The target was a bacterial phosphoribosyltransferase domain-containing protein.

Target sequence: MDGREERFRDRAEAGDRLGERLAAMGLPRPGVVVGLARGGVSVAVRVATKLALPLDVLTVRKLGVPGHEELAFGAIATGGHRVLNAHVLDRSGLDATTIDRECEAQRLILERRERDYRAGRLPLDLESRSAILVDDGLATGATMAVAIDAARALGATHVSVAVPVGAPESCAAMAARADQVVCLLQPEAFYAVGEWYDAFPEVSDDEVRAALRTAVDEVGRDGPARS

Starting nanobody, numbered sequentially along the chain: QVQLQESGGGLVQPGGSLRLSCAASGRTISRDAMSWFRQAPGKEREFVATAAASEDFTFYADSVQGRFTVSRDNAKNTVYLQMNSLKPEDTAVYYCAIEDADSDYFFGAYWGQGTQVTVSS

Folding the sequences together gives this model.
Amino acid sequence: MDGREERFRDRAEAGDRLGERLAAMGLPRPGVVVGLARGGVSVAVRVATKLALPLDVLTVRKLGVPGHEELAFGAIATGGHRVLNAHVLDRSGLDATTIDRECEAQRLILERRERDYRAGRLPLDLESRSAILVDDGLATGATMAVAIDAARALGATHVSVAVPVGAPESCAAMAARADQVVCLLQPEAFYAVGEWYDAFPEVSDDEVRAALRTAVDEVGRDGPARS
Amino acid sequence: QVQLQESGGGLVQPGGSLRLSCAASGRTISRDAMSWFRQAPGKEREFVATAAASEDFTFYADSVQGRFTVSRDNAKNTVYLQMNSLKPEDTAVYYCAIEDADSDYFFGAYWGQGTQVTVSS
Repeated sequence: MDGREERFRDRAEAGDRLGERLAAMGLPRPGVVVGLARGGVSVAVRVATKLALPLDVLTVRKLGVPGHEELAFGAIATGGHRVLNAHVLDRSGLDATTIDRECEAQRLILERRERDYRAGRLPLDLESRSAILVDDGLATGATMAVAIDAARALGATHVSVAVPVGAPESCAAMAARADQVVCLLQPEAFYAVGEWYDAFPEVSDDEVRAALRTAVDEVGRDGPARS
Repeated sequence: QVQLQESGGGLVQPGGSLRLSCAASGRTISRDAMSWFRQAPGKEREFVATAAASEDFTFYADSVQGRFTVSRDNAKNTVYLQMNSLKPEDTAVYYCAIEDADSDYFFGAYWGQGTQVTVSS
């Protein structure tokens, strides 16, 4: 632990602090807090609680080279939006038909996983909403960039990025893509998100589901089912 | 906790050779794709080479194809870049990076601090 720099105990504490910062800012309404699965949801549930806003989830999946799935040729997100990794594509030998087939396969898997997280909740709906995209950190910003594009394509009229910790250059890059960027810590030497947490365990699918259930206990003020 | 430490850089004459090492700690890299990138002064960081977890799947930027060879030693938790027939254009800081196969992070979520390679006559 670096005694001269602030760290977070865990994602829950980071989320509490992030939510307090966001509450002071008066972001546009109606808002939705959207956690990037999986680690981002643990932060986002605390943010949603502090803001008294609905919580939802957005998933980004790697698009792996067939036979070498640890190599990503791109990513796909909720709603089917994708980004491609040029240096892998230029040398991997994948053609357009294979790329399209892999994207479609991953889109179907992504949709099934999101239905599982939702446990019967309606699909993510950002039409005319202020989306507050939350992750546990911002390393290169690649995942968050895909999430911003996905949120806009899903109809969000305002997109905020909120993370407890991020690389300064990545936070600056997100400011060019999002309407607002909030980052509590921007350390000069940034190697990995987990370095800034005392405890940074893997977040399970069960934990994501539990967070989504917990955050909606106050829902009903402006939901469609109420009318 | 995950750290990458590059070493083996230095000053070399055109036509010379260097072998860079990237040692990982805090994570076993045997299931990861490992990549090398470089950044020359005043330029954007550029791709150099990738080694998949399978040792027989590697690929290279056109500018280094045939001159550079990436390899790994999983027992030492280390990846290497053998650079032959070096040119002044290869002068840069060289970085290694991990693709994290089991996390939500991708596109080089872990980077080393870099090692300087200078090729001059």

All structures and binding outcomes described here were predicted by computation, and none was measured.

## Variant 1: Aromatic side chains

The nanobody received Phe59Tyr, Tyr105Asn and Phe107His. Phe59 had rested against target Leu71, His87, Val88 and Arg91, Tyr105 had grazed target Lys62, and Phe107 had met target Gly74 and Ala142.

This variant was predicted to bind less favorably than the starting design, which remained the current lead. No reliable pose emerged, but making the phenylalanines more polar may have spoiled nonpolar packing.

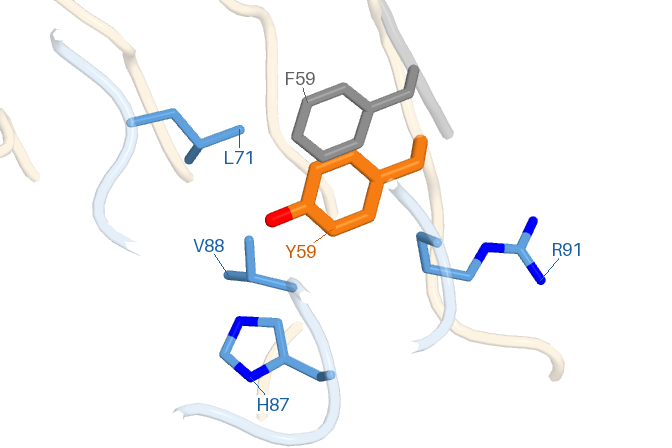
Phe59Tyr is shown with the old side chain gray, the new one orange, and target Leu71, His87, Val88 and Arg91 blue. Only one of the repeated predictions is pictured each time, with dashes for its possible hydrogen bonds; the text counts only contacts that most of the models share.

## Variant 2: Positions 106 and 109

Phe106Pro and Ala109Asn altered the binder's CDR3 loop. Phe106 had lain against target Lys62, Ala142 and Thr143, while Ala109 had skimmed target Ala139 and Tyr191.

Upon these replacements, the modelled complex formed less readily. Its geometry was too uncertain to show which change was responsible.

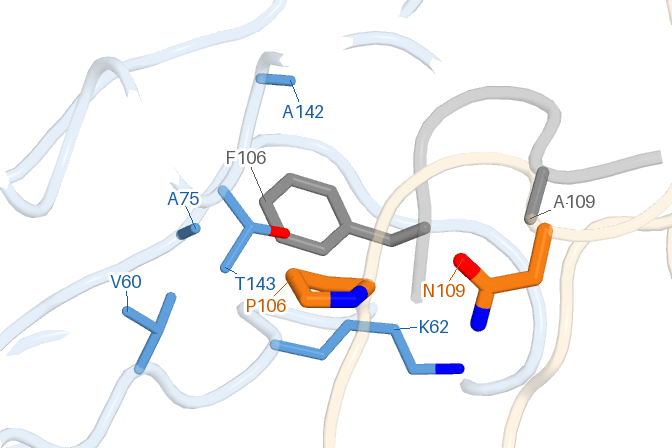
Phe106Pro and Ala109Asn appear with target Val60, Lys62, Ala75, Ala142 and Thr143.

## Variant 3: CDR2 with CDR3

Phe106Pro was next combined with Ala53Lys and Phe57Ile in CDR2. Ala53 had touched target Glu70 and made a backbone hydrogen bond to it, and Phe57 had covered target His68 and Leu71.

Built from the current lead, this variant was predicted to be much the weaker binder. It had no dependable pose, although removing aromatic rings from both loops plausibly cost buried surface.

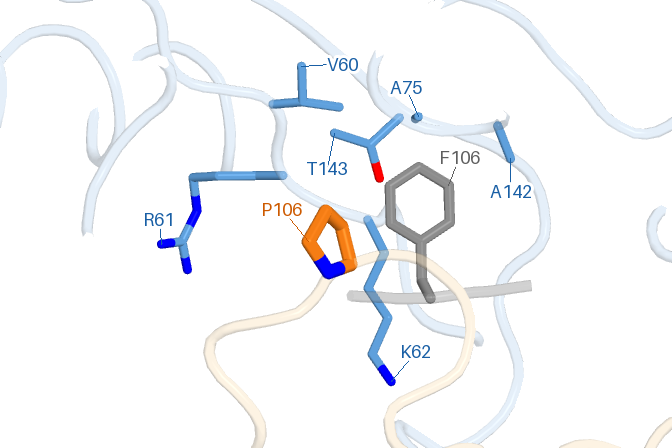
Phe106Pro is drawn with target Val60, Arg61, Lys62, Ala75, Ala142 and Thr143.

## Variant 4: CDR2 alone

Ala53Lys and Phe57Ile, at the positions facing target His68, Glu70 and Leu71, were tried with binder Phe106 intact.

Predicted affinity went down, again without a settled pose. The loss was smaller than in variant 3, suggesting that proline had added a penalty in that background.

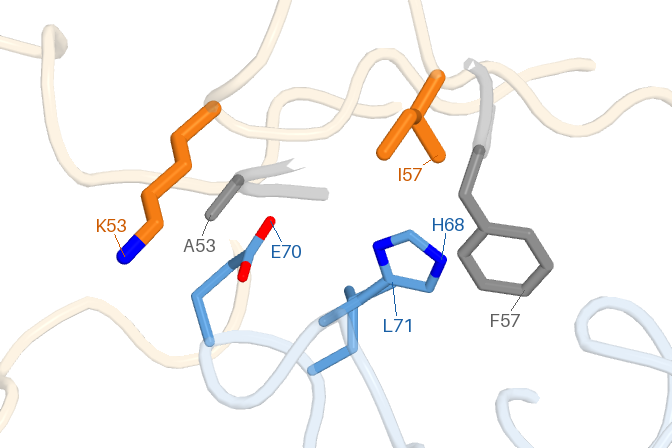
Phe57Ile and Ala53Lys appear with target His68, Glu70 and Leu71.

## Variant 5: Glycine and proline

Glu55Gly accompanied Phe106Pro. Glu55, in CDR2, had made no lasting target contact, whereas Phe106 had met target Lys62, Ala142 and Thr143.

Computed binding improved, and this variant became the current lead. Pro106 retained packing against target Lys62, and Gly55 stayed out of steady contact. Binder Tyr60 and Tyr110 lost their links to target Arg91 and Ala192, respectively. The contacts did not explain the gain, but proline's value apparently depended on its companions.

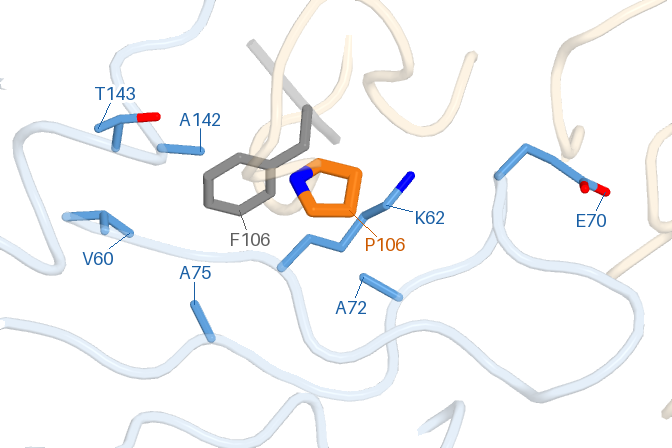
Phe106Pro is shown among target residues including Val60, Lys62, Ala142 and Thr143.

## Variant 6: Small loop residues

Ala52Ser, Ala53Lys and Gly108Pro came together. Ala52 had touched target His68, Ala53 had engaged target Glu70, and Gly108 had brushed target Thr140 and Ala142.

Adding them was predicted to tighten binding, and all were kept. Ser52 only grazed the target, Lys53 preserved alanine's contacts, and Pro108 had no steady partner. Binder Ala101 gained a backbone hydrogen bond to target Lys62, and binder Asp104 reached target Val60, so the benefit may have come from CDR3 settling differently.

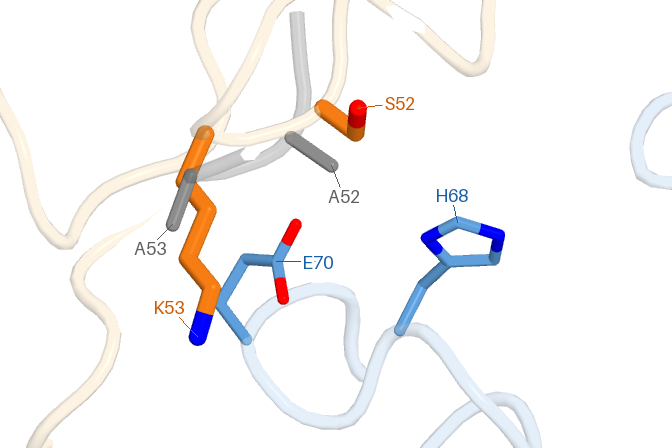
Ala52Ser and Ala53Lys appear with target His68 and Glu70.

## Variant 7: Positions 52, 106 and 109

The replacements were Ser52Ala, Pro106Phe and Ala109Asp. In the current lead, Pro106 lay against target Ala72, Gly74 and Val83, with a backbone hydrogen bond to target Asn85. Ser52 skimmed target His68 and Glu70, and Ala109 target Thr140.

In the modelled complex, the variant bound far less favorably. The pose moved, placing Phe106 against target Lys62, Gly74, Ala75 and Val146, while framework Phe37 and Phe47 lost target His87 and Arg91, respectively. Accommodating the ring may have cost packing elsewhere, though its effect was not isolated.

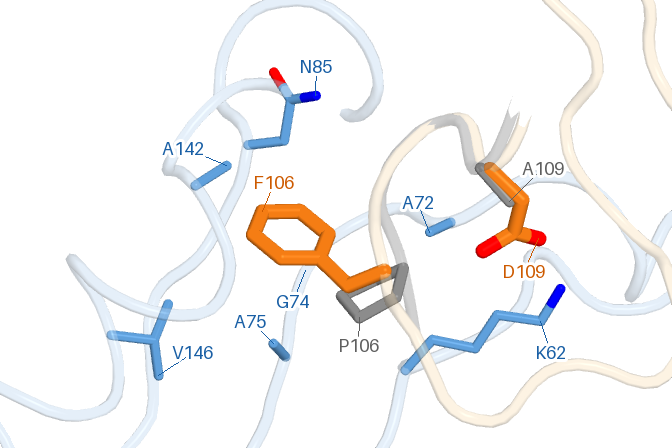
Pro106Phe and Ala109Asp appear near target Lys62, Gly74, Asn85 and Val146, with the old binder laid onto the new pose.

## Variant 8: Positions 57, 99 and 105

Phe57Ile was joined by Glu99His and Tyr105Asp. Phe57 had contacted target His68, Leu71 and Ser92, and Glu99 had hydrogen-bonded to target His87. Tyr105 had covered target Ala142, Ala145 and Val146 and hydrogen-bonded to target Arg177.

The modelled complex formed about as readily as before, so the current lead stood. In a shifted pose, Ile57 kept target His68, His99 grazed target Glu70, and Asp105 hydrogen-bonded to target Thr143. New interactions perhaps balanced those surrendered.

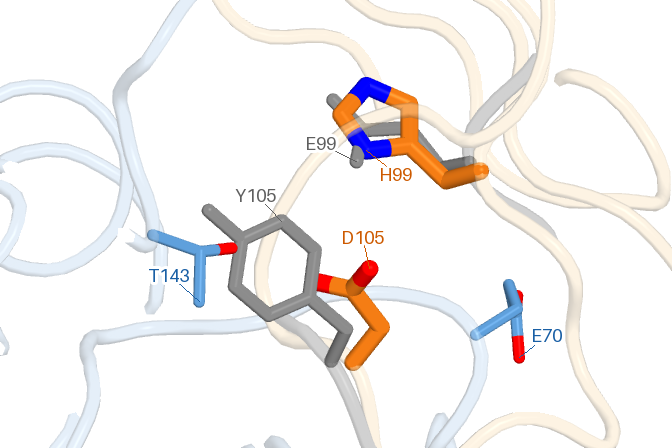
Tyr105Asp and Glu99His appear with target Glu70 and Thr143, the old binder superimposed on the new pose.

## Variant 9: Neighbors in CDR3

Tyr105Trp and Pro106Asp replaced the tyrosine lying on the target helix around Ala142 and the proline beside target Ala72, Gly74 and Val83.

The resulting nanobody was predicted to be a far weaker binder. As the pose shifted, Trp105 took over much of proline's site, and Asp106 scarcely reached target Thr140 and Ala142. The bulky indole may have displaced the loop, and a carboxylate probably suited proline's nonpolar surroundings poorly.

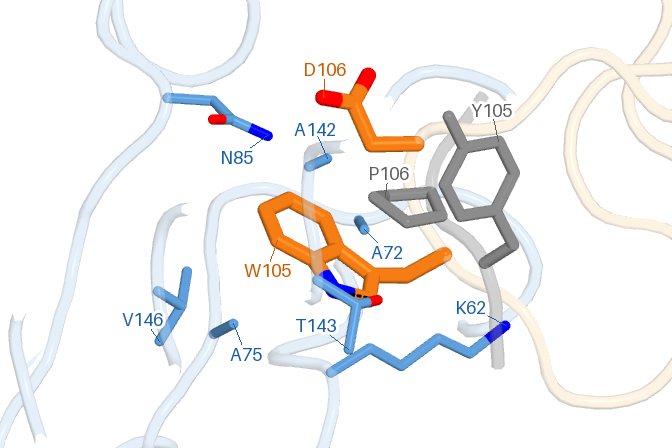
Tyr105Trp and Pro106Asp appear near target Lys62, Ala72, Asn85 and Ala142, with the old binder laid onto the new pose.

## Variant 10: Positions 57, 99 and 109

Phe57Ile and Glu99His returned, now with Ala109Asn. Phe57 had touched target His68, Leu71 and Ser92, Glu99 had bonded to target His87, and Ala109 had brushed target Thr140.

Predicted affinity rose, making this the current lead. The binder repositioned, with Ile57 against target His68 and Leu71, His99 grazing target Glu70, and Asn109 lacking a steady partner. Binder Ala33, Glu44 and Ser52 gained packing against target Glu70, Ala173 and Leu71, respectively. Comparison with variant 8 suggested that keeping Tyr105, adding Asn109, or both had helped.

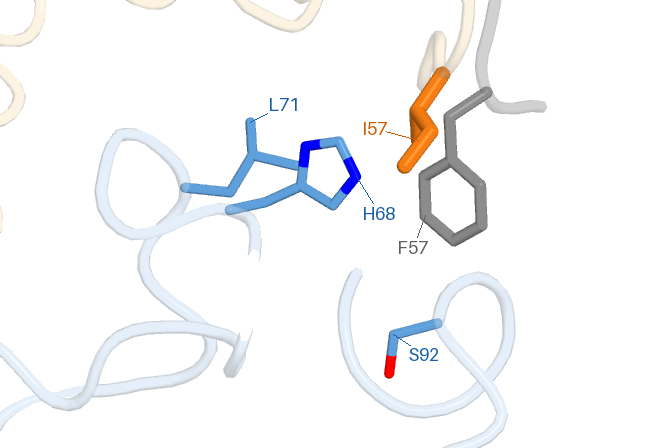
Phe57Ile is shown with target His68, Leu71 and Ser92.

## Variant 11: Around target Leu71

This variant carried Ser52Tyr, Phe59Ile and His99Lys. Ser52 and Phe59 had shared target Leu71, with the ring also reaching target Val88 and Arg91. His99 had lightly touched target Glu70.

Computed binding was severely impaired, and no trustworthy pose remained. Tyrosine may have crowded a position previously filled by small residues, while isoleucine may have lacked phenylalanine's reach.

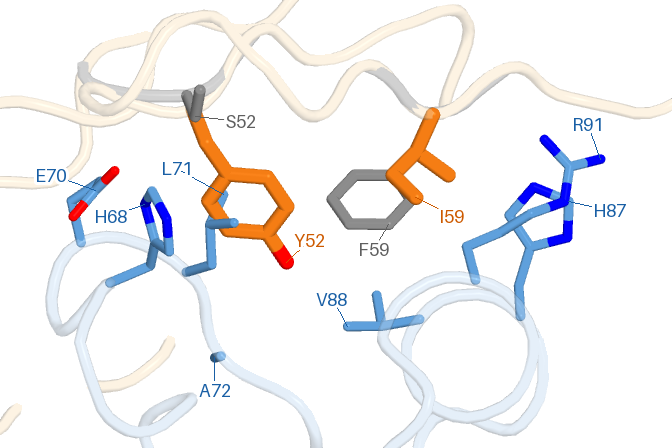
Ser52Tyr and Phe59Ile are laid onto the earlier pose near target His68, Leu71, Val88 and Arg91.

## Variant 12: Original residues

Lys53Ala, His99Glu and Pro106Phe restored starting residues. Lys53 had held target Glu70 through packing, a backbone hydrogen bond and a salt bridge, with His99 nearby. Pro106 had nestled against target Val60, Arg61, Lys62 and Ala75.

The predicted complex formed far less readily, with no clear pose. Removing a positive charge and adding a negative one near target Glu70 was plausibly unfavorable, and phenylalanine may no longer have fitted the loop.

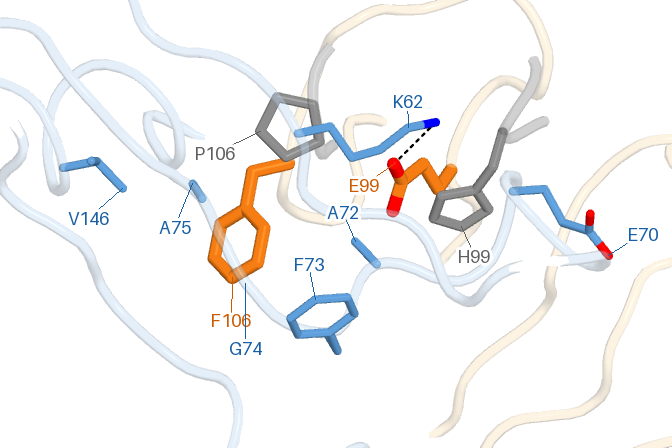
Pro106Phe and His99Glu appear among target residues including Lys62, Glu70 and Ala75.

## Variant 13: Loop aspartates

Asp32Val, Asp100Tyr and Asp104Asn neutralized binder carboxylates. Asp32, in CDR1, had skimmed target Glu70, and Asp100 had made a backbone hydrogen bond to target Lys62. Asp104 had paired backbone to backbone with that lysine and formed salt bridges with target Arg61 and Arg113.

Predicted affinity fell sharply, and the binder could not be placed reliably. Asparagine's inability to form salt bridges offered a likely explanation, although the other replacements could have contributed.

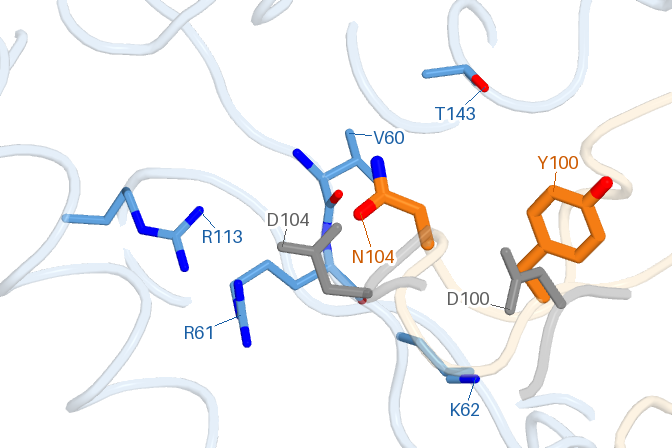
Asp104Asn and Asp100Tyr are laid onto the earlier pose near target Arg61, Lys62 and Arg113.

## Variant 14: Positions 50, 57 and 105

Thr50Glu, Ile57Leu and Tyr105Asn were introduced. Thr50 had barely reached target Leu71, Ile57 had met target His68 and Leu71, and Tyr105 had packed against and hydrogen-bonded to target Thr143.

Modelled binding improved, and the variant became the current lead. Glu50 lay against target Leu71, Leu57 retained target His68, and Asn105 only brushed target Lys62 and Thr143. Framework Phe47 regained target His87. Glutamate's methylene groups may have supplied useful packing, but no replacement could be credited alone.

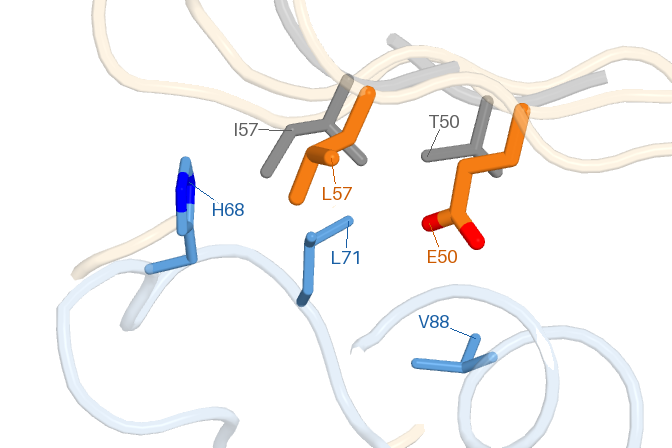
Ile57Leu and Thr50Glu appear with target His68, Leu71 and Val88.

## Variant 15: Positions 105 and 107

Asn105Tyr was paired with Phe107Leu. Asn105 had made only its glancing contacts, whereas Phe107 had spanned target Ala142, Thr143 and Val146.

The variant was predicted to bind far less favorably than the current lead. Tyr105 merely grazed target Lys62, Leu107 fell short of target Val146, and binder Pro106 lost target Arg61. Because earlier leads had tolerated Tyr105, losing the ring at 107 seemed the likelier cause.

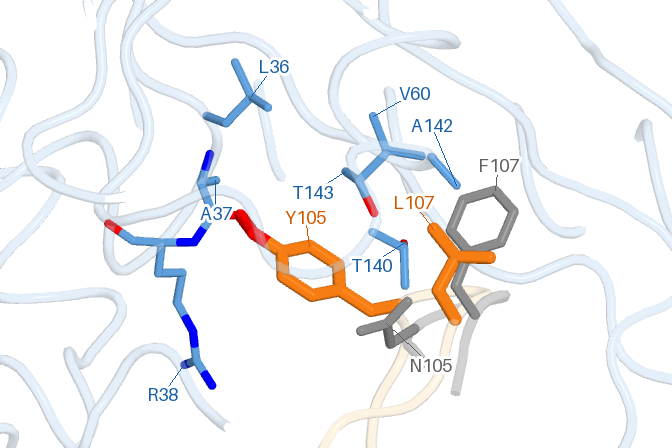
Phe107Leu and Asn105Tyr appear among target residues including Val60, Thr140, Ala142 and Thr143.

## Variant 16: Positions 52, 57 and 106

Ser52Trp, Leu57Met and Pro106Gln were combined. Ser52 had touched target Leu71, Leu57 target His68, and Pro106 target Val60, Arg61, Lys62 and Ala75.

Adding these replacements was expected to make binding much weaker, and no convincing pose was found. Tryptophan may have been too large, and glutamine may have loosened a loop shape maintained by proline.

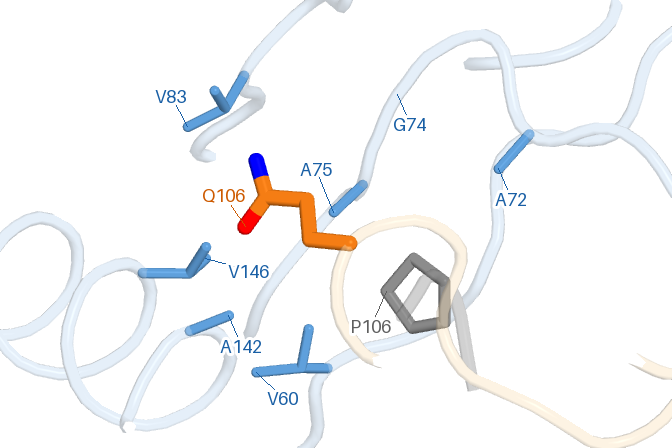
Pro106Gln is laid onto the earlier pose near target Val60, Ala72, Gly74 and Ala75.

## What the predictions favored

Variant 14 was the best design overall, with predicted binding far better than the starting nanobody's.

Final sequence: QVQLQESGGGLVQPGGSLRLSCAASGRTISRDAMSWFRQAPGKEREFVAEASKSGDLTFYADSVQGRFTVSRDNAKNTVYLQMNSLKPEDTAVYYCAIHDADSDNPFPNYWGQGTQVTVSS

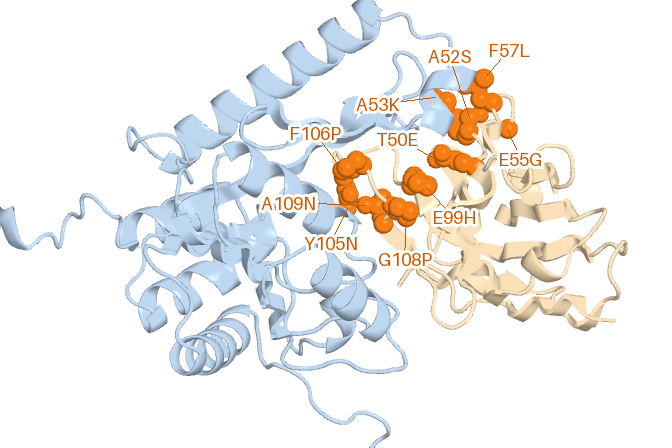
The whole final complex is shown with the target pale blue, the binder pale orange, and side chains differing from the start as orange spheres.

The predictions favored a CDR3 offering an acid at 104 to target Arg61 and Arg113, a compact proline at 106 to the target strand from Val60 to Lys62, and phenylalanine at 107 to the target helix bearing Ala142 and Val146. Proline's value depended on context, but once it was adopted, every variant that removed it fared far worse.

In CDR2, they favored a small residue at 52 and phenylalanine at 59 around target Leu71, with Glu50 packing alongside. Lysine at 53 complemented target Glu70, and an aliphatic residue at 57 sufficed against target His68.

Since replacements always came in groups, these preferences remained inferences. The predictions argued against bulky aromatics at binder position 52, neutralizing Asp104, exchanging an established Pro106, and giving up Phe59 or Phe107.